Shaping an antibody against a bacterial four-helix bundle

Our target is a bacterial protein that folds into a bundle of four helices. The site lies mainly along its C-terminal helix and the tip of the chain, where charged residues flank a stretch of small and nonpolar side chains.

Here is the target: MDAWKEAMGLAESVYHSTRGYPVAERYGLTAQMRRAAISVPANIAEGFARRSSKELLQFLSIGAGSLSELDTLVELSSRLGLLEDVAELSRRVDRTSGLVMGLAASIERRVR

And here is the starting binder, an antibody Fv with a heavy and a light chain: VH: DVQLQESGPSLVKPSQTLSLTCSVTGDSIINNLWSWIRKFPGNRLEYMGYVREERPPIYNPSLKSRISITRDTSKNQYYLDLNSVTTEDTATYYCANDDGEYWGQGTLVTVSA VL: DIVLTQSPATLSVTPGNSVSLSCRASQSVRRLLHWYQQKSHESPRLLIKYDSVRESGIPSRFRGRGRGTRFRLSINSVETEDFGMYFCQQAREFPLTFGGGTKLEIK

A model of the two together, with the target as the first chain:
């Protein structure tokens, strides 16, 4: 499943990219970014474990929210000079967001 | 690998029904949304509608009650019927899945007396 | 219906140069915009889905960027096989709609 695979890759990238963050951010920005990144594939997987399309759409919506949070935190990390390759991480966020939104739109077309 | 192939007449007279078949191999048609798209002379593309499992098909309002899209799961085929055609329905007709990942080769249908 | 306006209508380029094609939507389509290439006598070929996701087998010289109502397709170092028609398509609301196309031709 493309959305889940891309979300897992994004989460790995967030972990790698935040390794160099200051120790002062261990329980701040580092933890918050990692939590948001993990939430994306977790909600995709949970949505597919449910029995109805309505529930699946709800979990995809939660995943989309986590991606929006992550997008904001990547921008903040960039402004603070904490990220080495902002463009690569932003591209992964954008790709994952597109796949999650596209999956939701496809499911909506099936059930409308 | 999923493959789609259109078949049907290349010439239809005005006021008749244009009928096309899309044959799908490599996947069951119940597992996806399958659509008809046409390209007019002059490169304008129009999304005509799609068929789905267990729900009525969805049609472009521009085609109103002239269009019918149906399926036959046992043959793994889906169909287009376009009623009361005019010369303005002359186009290349494509079958495709809803995300545009798979397209048939296209079939030119000319509506002419 | 969401109207997609592509510009320019025709773009002449010497192979090796880079180009950018524009697609503007009449209302936000968020990231739900696809780019297709269509060469003479061929079916449309999906290049980019959901604004920025390259389809499998598509060269990295093709890149999509945009969000909301303004989208661009970039082709770095155009190759001779790239000439043809390019269409954008929105996937936000039915009926799904296409832009009028940009013809990419050799200068």
């Amino acid at each position: 499943m493309d959305a889940w695979k891309e979300a897992m890759g994004l989460a790995e990238s967030v972990y790698h990219s935040t390794r160099g963050y200051p120790v002062a951010e261990r329980y701040g920005l580092t933890a918050q970014m990692r939590r948001a990144a993990i939430s994306v594939p977790a909600n995709i997987a949970e949505g597919f474990a449910r029995r109805s399309s309505k529930e699946l759409l709800q979990f995809l919506s939660i995943g989309a929210g986590s991606l929006s949070e992550l997008d904001t935190l990547v921008e903040l990390s960039s402004r603070l000079g904490l990220l080495e390759d902002v463009a690569e991480l932003s591209r992964r966020v954008d790709r994952t967001s597109g796949l999650v939104m596209g999956l939701a739109a496809s499911i909506e077309r099936r059930v409308r | 690998d999923v493959q789609l192939q259109e078949s049907g007449p290349s010439l239809v007279k005005p006021s008749q029904t244009l009928s096309l078949t899309c044959s799908v191999t490599g996947d069951s048609i119940i597992n996806n949304l399958w659509s008809w798209i046409r390209k007019f002379p002059g490169n304008r593309l129009e999304y005509m509608g799609y068929v789905r499992e267990e729900r009525p098909p969805i049609y472009n309002p521009s085609l109103k009650s002239r269009i019918s899209i149906t399926r036959d799961t046992s043959k793994n085929q889906y169909y287009l019927d376009l009623n009361s055609v005019t010369t303005e329905d002359t186009a290349t007709y494509y079958c495709a899945n809803d995300d545009g990942e798979y397209w048939g080769q296209g079939t030119l249908v000319t509506v002419s007396a | 219906d969401i109207v997609l306006t592509q510009s320019p209508a025709t773009l002449s380029v010497t192979p090796g140069n880079s180009v950018s094609l524009s697609c503007r939507a009449s209302q936000s389509v968020r990231r739900l915009l696809h780019w297709y290439q269509q060469k003479s006598h061929e079916s449309p070929r999906l290049l980019i889905k959901y604004d920025s996701v390259r389809e499998s087998g598509i060269p990295s010289r093709f890149r999509g960027r945009g969000r909301g109502t303004r989208f661009r397709l970039s082709i770095n170092s155009v190759e001779t096989e790239d000439f043809g028609m390019y269409f954008c398509q929105q996937a936000r609301e039915f009926p799904l709609t296409f832009g009028g196309g940009t013809k990419l031709e050799i200068k």

Residues are numbered sequentially along each chain, not by an antibody convention. I call binder residues heavy or light, and those without a chain label belong to the target. All the structures and binding outcomes here are a computer model's predictions, with nothing measured. Each candidate is compared with the parent, the best design up to that point.

We begin with light L96F, in CDR-L3, where the leucine makes no consistent contact with the target. The result is a predicted gain. The phenylalanine rests against R109 and light L32 picks up A105, although heavy Y50 loses a hydrogen bond to the R109 backbone. The larger ring probably reaches an arginine that leucine could not. This candidate becomes the parent.

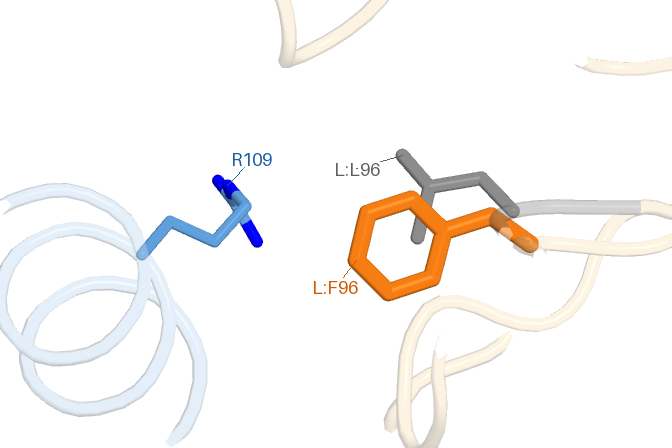
Light L96F beside target R109, with the old side chain gray, the new one orange and target residues blue. Throughout, dashed lines are the polar contacts of just the one model drawn; only those that persist from model to model count as bonds in the text.

Next is light V53P, in CDR-L2, where valine lies against R95 and L99. This mutation is predicted to weaken binding. Proline touches the same residues, and light Y50 even gains a hydrogen bond to R109, so the contacts don't explain the loss. Proline may constrain the loop unfavorably.

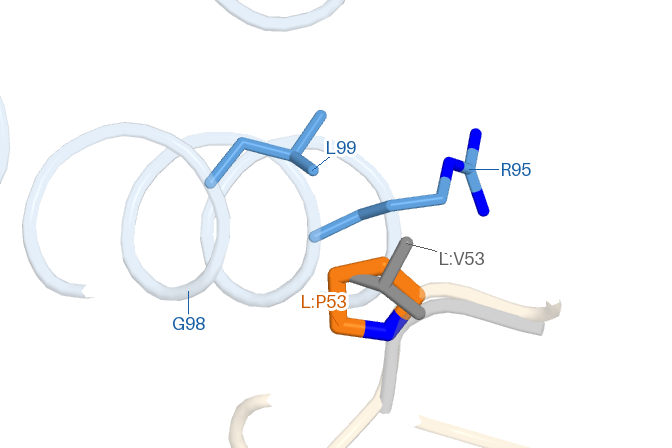
Light V53P with target R95, G98 and L99.

In CDR-L1 we try light R31Y. The arginine forms a salt bridge with D94 and lies along S97 and M101. The candidate is predicted to bind more tightly. Tyrosine hydrogen bonds to D94, keeps the other contacts and adds G98. Glycine leaves the helix surface open, which likely suits a flat ring. We carry this mutation forward.

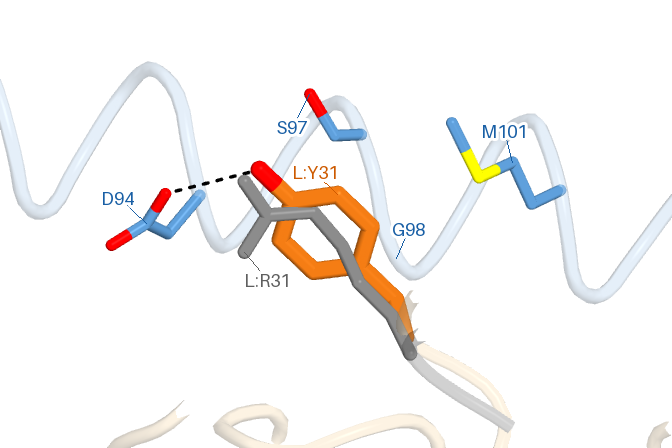
Light R31Y with target D94, S97, G98 and M101.

Now consider heavy R52N, in CDR-H2, where the arginine hydrogen bonds to the backbone of R109 and R112. Here we get a predicted loss. Asparagine bonds to the R110 backbone instead, and heavy R55 settles against R112. The shorter side chain may cover too little of the helix end.

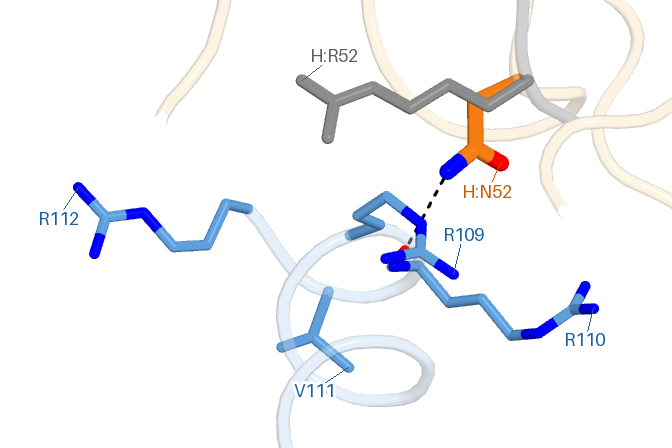
Heavy R52N with target R109 through R112.

Light L32D changes a CDR-L1 leucine that touches M101 and A105. It is predicted to impair binding severely. The model cannot place this binder with confidence, so there are no new contacts to read. Burying a carboxylate against a nonpolar patch is probably costly.

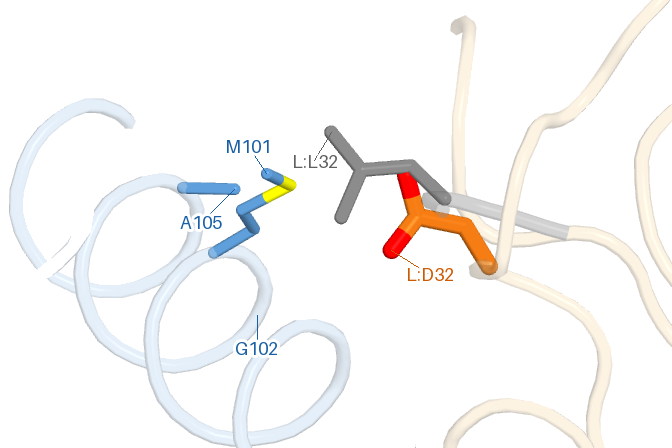
Light L32D with target M101, G102 and A105.

With light Y50S, we replace a CDR-L2 ring that lies over G98 and G102. The mutation is predicted to be neutral. Serine still touches G98 and hydrogen bonds to its backbone, while heavy D98 adds contact with R109. These may offset the lost ring. The parent keeps its tyrosine.

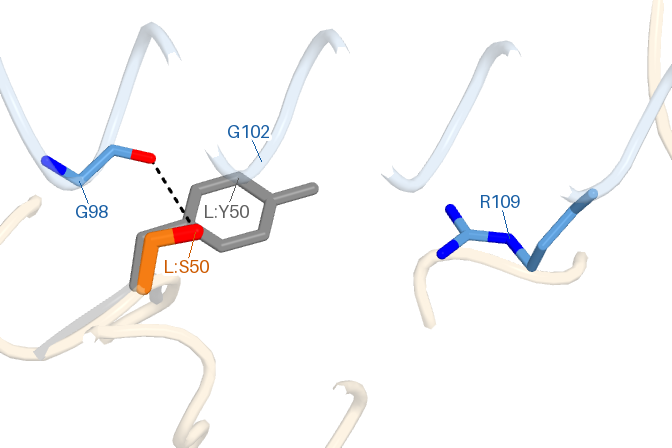
Light Y50S with target G98, G102 and R109.

Light L32K returns to the leucine on M101 and A105. The predicted loss is large, and again no reliable arrangement emerges. With both charges faring badly, the likeliest reading is that this patch needs a nonpolar partner.

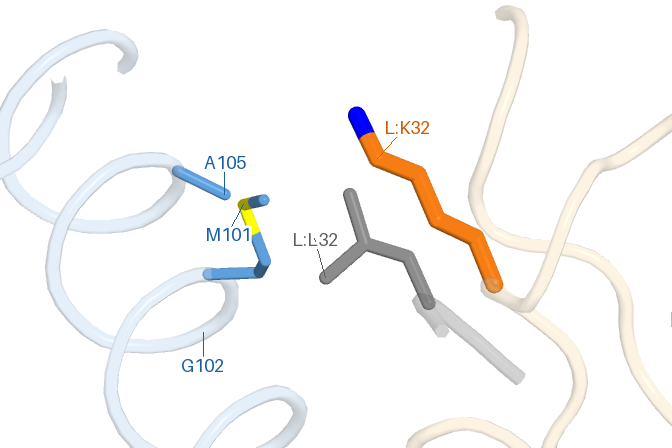
Light L32K with target M101, G102 and A105.

Light D51Y replaces a CDR-L2 aspartate that sits near the like charge of D94. This candidate is predicted to bind more weakly. The new tyrosine touches D94 and G98 and hydrogen bonds to the D94 side chain and backbone, and light S52 also bonds to that backbone. But light Y31 loses its hold on D94 and G98. The two rings appear to compete for one spot.

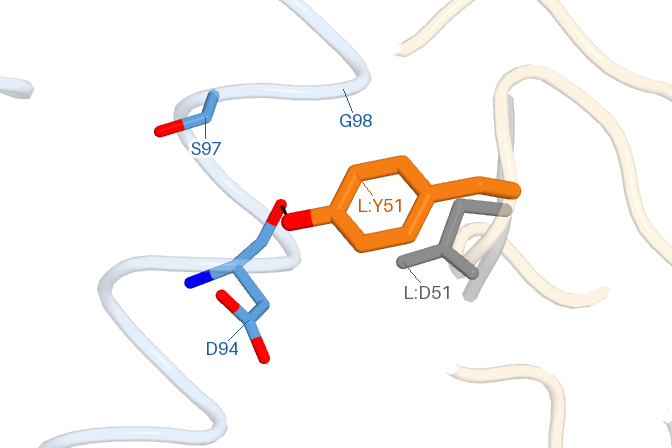
Light D51Y with target D94, S97 and G98.

Back in CDR-H2, heavy R55G removes an arginine that hydrogen bonds to the V111 backbone. It is predicted to be strongly deleterious. Glycine makes no lasting contact, which suggests that the long side chain helps hold the target's tip, though a more flexible loop could also contribute.

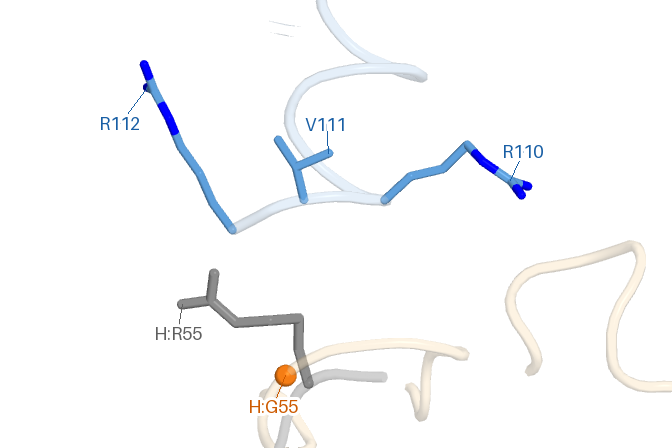
Heavy R55G with target R110, V111 and R112.

Heavy N31Y/light Y31T changes both chains. The asparagine, in CDR-H1, only grazes R110, while the tyrosine bonds to D94 and covers S97, G98 and M101. Together they are predicted to weaken binding greatly. Heavy Y31 still just brushes R110, and light T31 scarcely reaches M101. Light R30 loses M101, light L32 loses A105, and light R67 loses its salt bridge with D71. I suspect the missing light-chain ring, but neither mutation is tested alone.

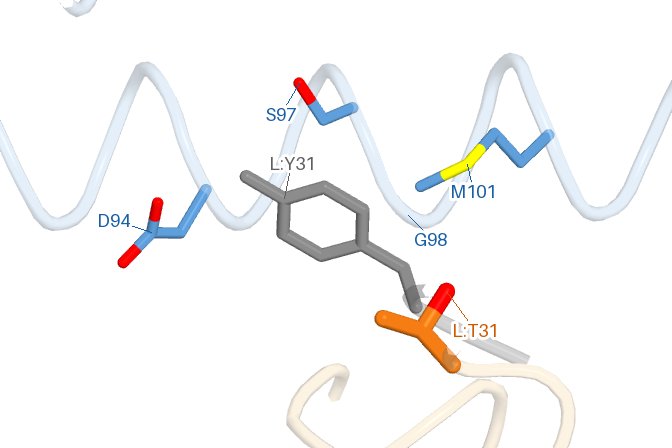
Light Y31T with target D94, S97, G98 and M101.

In CDR-H3, heavy D98R reverses the charge of an aspartate that forms a salt bridge with R109. We see a large predicted loss, and the model finds no convincing fit. Plausibly, attraction to R109 has turned into repulsion.

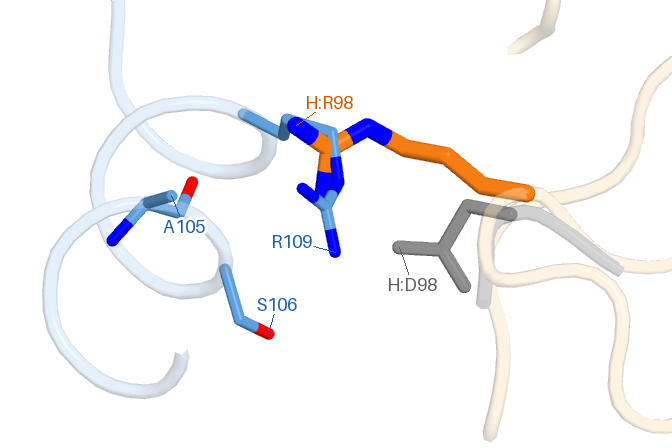
Heavy D98R, laid onto the parent's pose, with target A105, S106 and R109.

Heavy R52Y revisits the arginine that bonds to the backbone of R109 and R112. Predicted binding is essentially unchanged. Tyrosine leans on R110, while heavy Y50 and heavy R55 gain backbone hydrogen bonds to R109 and R110, respectively. Taken with asparagine, this suggests that size matters more here than charge. The parent stays as it is.

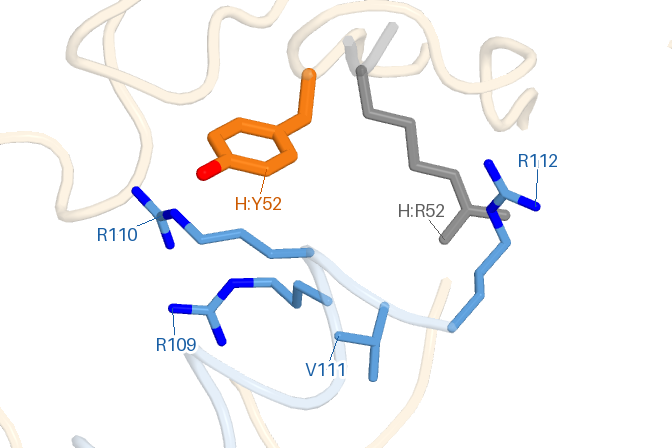
Heavy R52Y with target R109 through R112.

Heavy D98Q/D99Y replaces both CDR-H3 aspartates that form salt bridges with R109. The candidate is predicted to bind far more weakly. The antibody adopts a different pose, with the glutamine hydrogen bonding to D85 and the tyrosine against E84. The acidic pair probably fixes the original placement, though we cannot separate the two mutations.

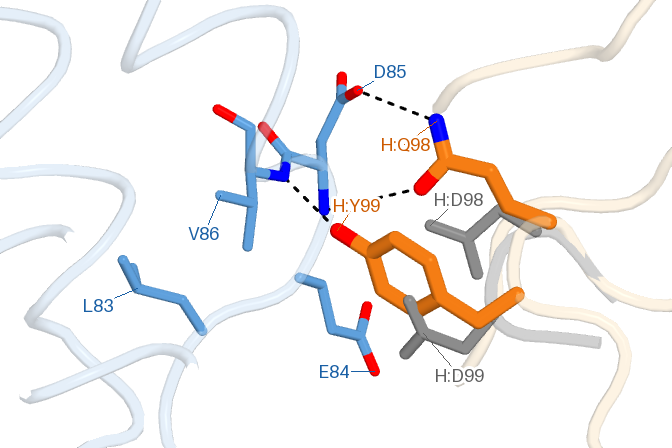
Heavy D98Q/D99Y, with the old binder laid onto the new pose, near target L83, E84, D85 and V86.

Heavy Y50H alters a CDR-H2 tyrosine that lies against R109. This is predicted to impair binding sharply, and the binder's position becomes uncertain. The smaller, more polar ring may be a poor surface for the arginine.

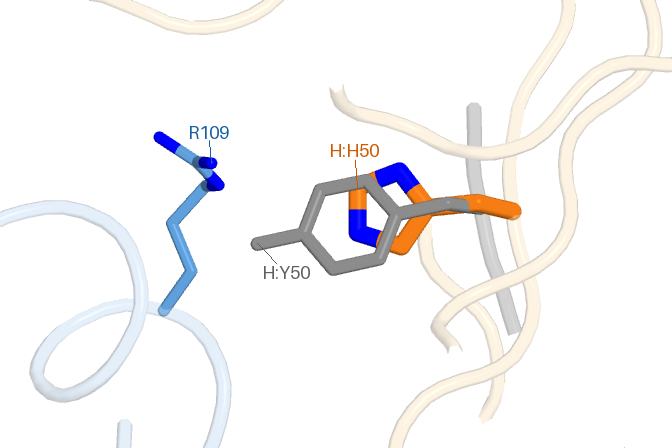
Heavy Y50H with target R109.

Light R30D/R54Q changes a CDR-L1 arginine touching M101 and a CDR-L2 arginine with no regular target contact. The pair is predicted to improve binding. Aspartate still touches M101 and glutamine stays clear of the target, while heavy D98 adds contact with R109 and light L32 loses A105. These shifts explain little. Less positive charge may suit an arginine-rich site, but neither mutation can be credited alone. Both enter the parent.

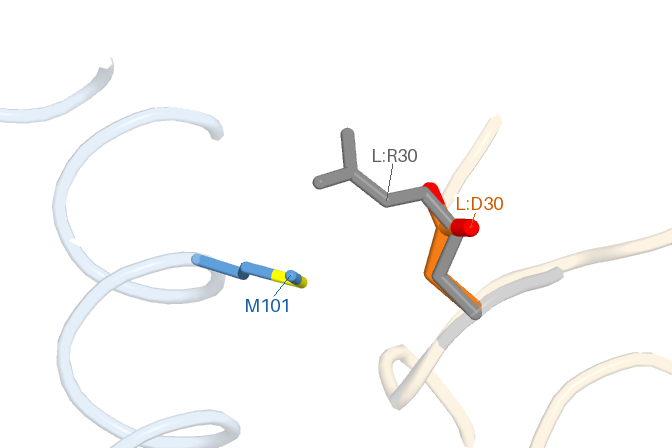
Light R30D with target M101.

Heavy Y50L returns to the tyrosine against R109. The outcome is a large predicted loss. Leucine still touches R109, but heavy D98 loses its close packing there. Since histidine also fares badly, this position seems to need a large aromatic ring.

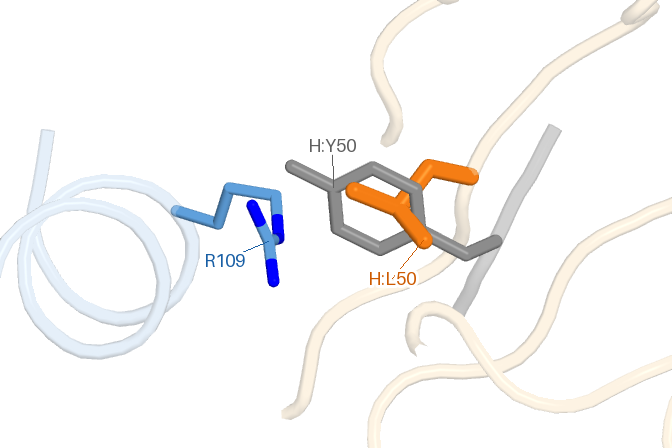
Heavy Y50L with target R109.

The best design overall carries light R30D/R31Y/R54Q/L96F and an unchanged heavy chain. It is predicted to bind much more tightly than the start, and the model is confident of its interface.

Its sequence is: VH: DVQLQESGPSLVKPSQTLSLTCSVTGDSIINNLWSWIRKFPGNRLEYMGYVREERPPIYNPSLKSRISITRDTSKNQYYLDLNSVTTEDTATYYCANDDGEYWGQGTLVTVSA VL: DIVLTQSPATLSVTPGNSVSLSCRASQSVDYLLHWYQQKSHESPRLLIKYDSVQESGIPSRFRGRGRGTRFRLSINSVETEDFGMYFCQQAREFPFTFGGGTKLEIK

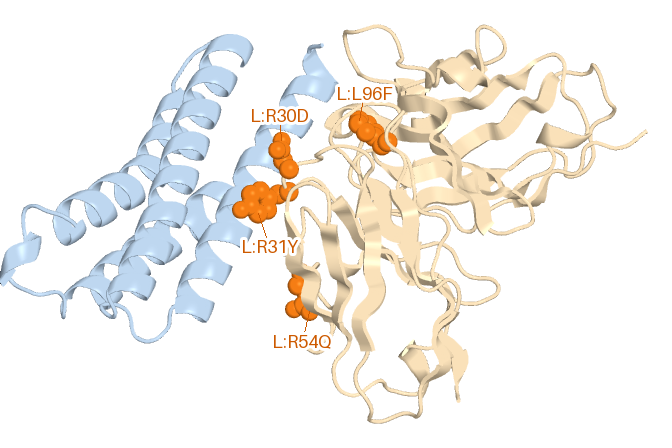
The final complex, with the target pale blue, the binder pale orange and side chains that differ from the start as orange spheres.

So what does this target want? The predictions favor surrounding R109 with acids at heavy 98 and 99 and aromatic rings at heavy 50 and light 96. At the target's tip, they favor arginine at heavy 55 and a large residue, arginine or tyrosine, at heavy 52. Along the helix, they favor tyrosine at light 31 spanning D94 to M101, nonpolar leucine at light 32, and valine over proline at light 53. Light 50 accepts tyrosine or serine, and replacing the arginines at light 30 and 54 together is favored.

The predictions argue against charge at light 32, a positive residue at heavy 98, smaller side chains at heavy 50 or 55, and a ring at light 51 that competes with light Y31 for D94 and G98.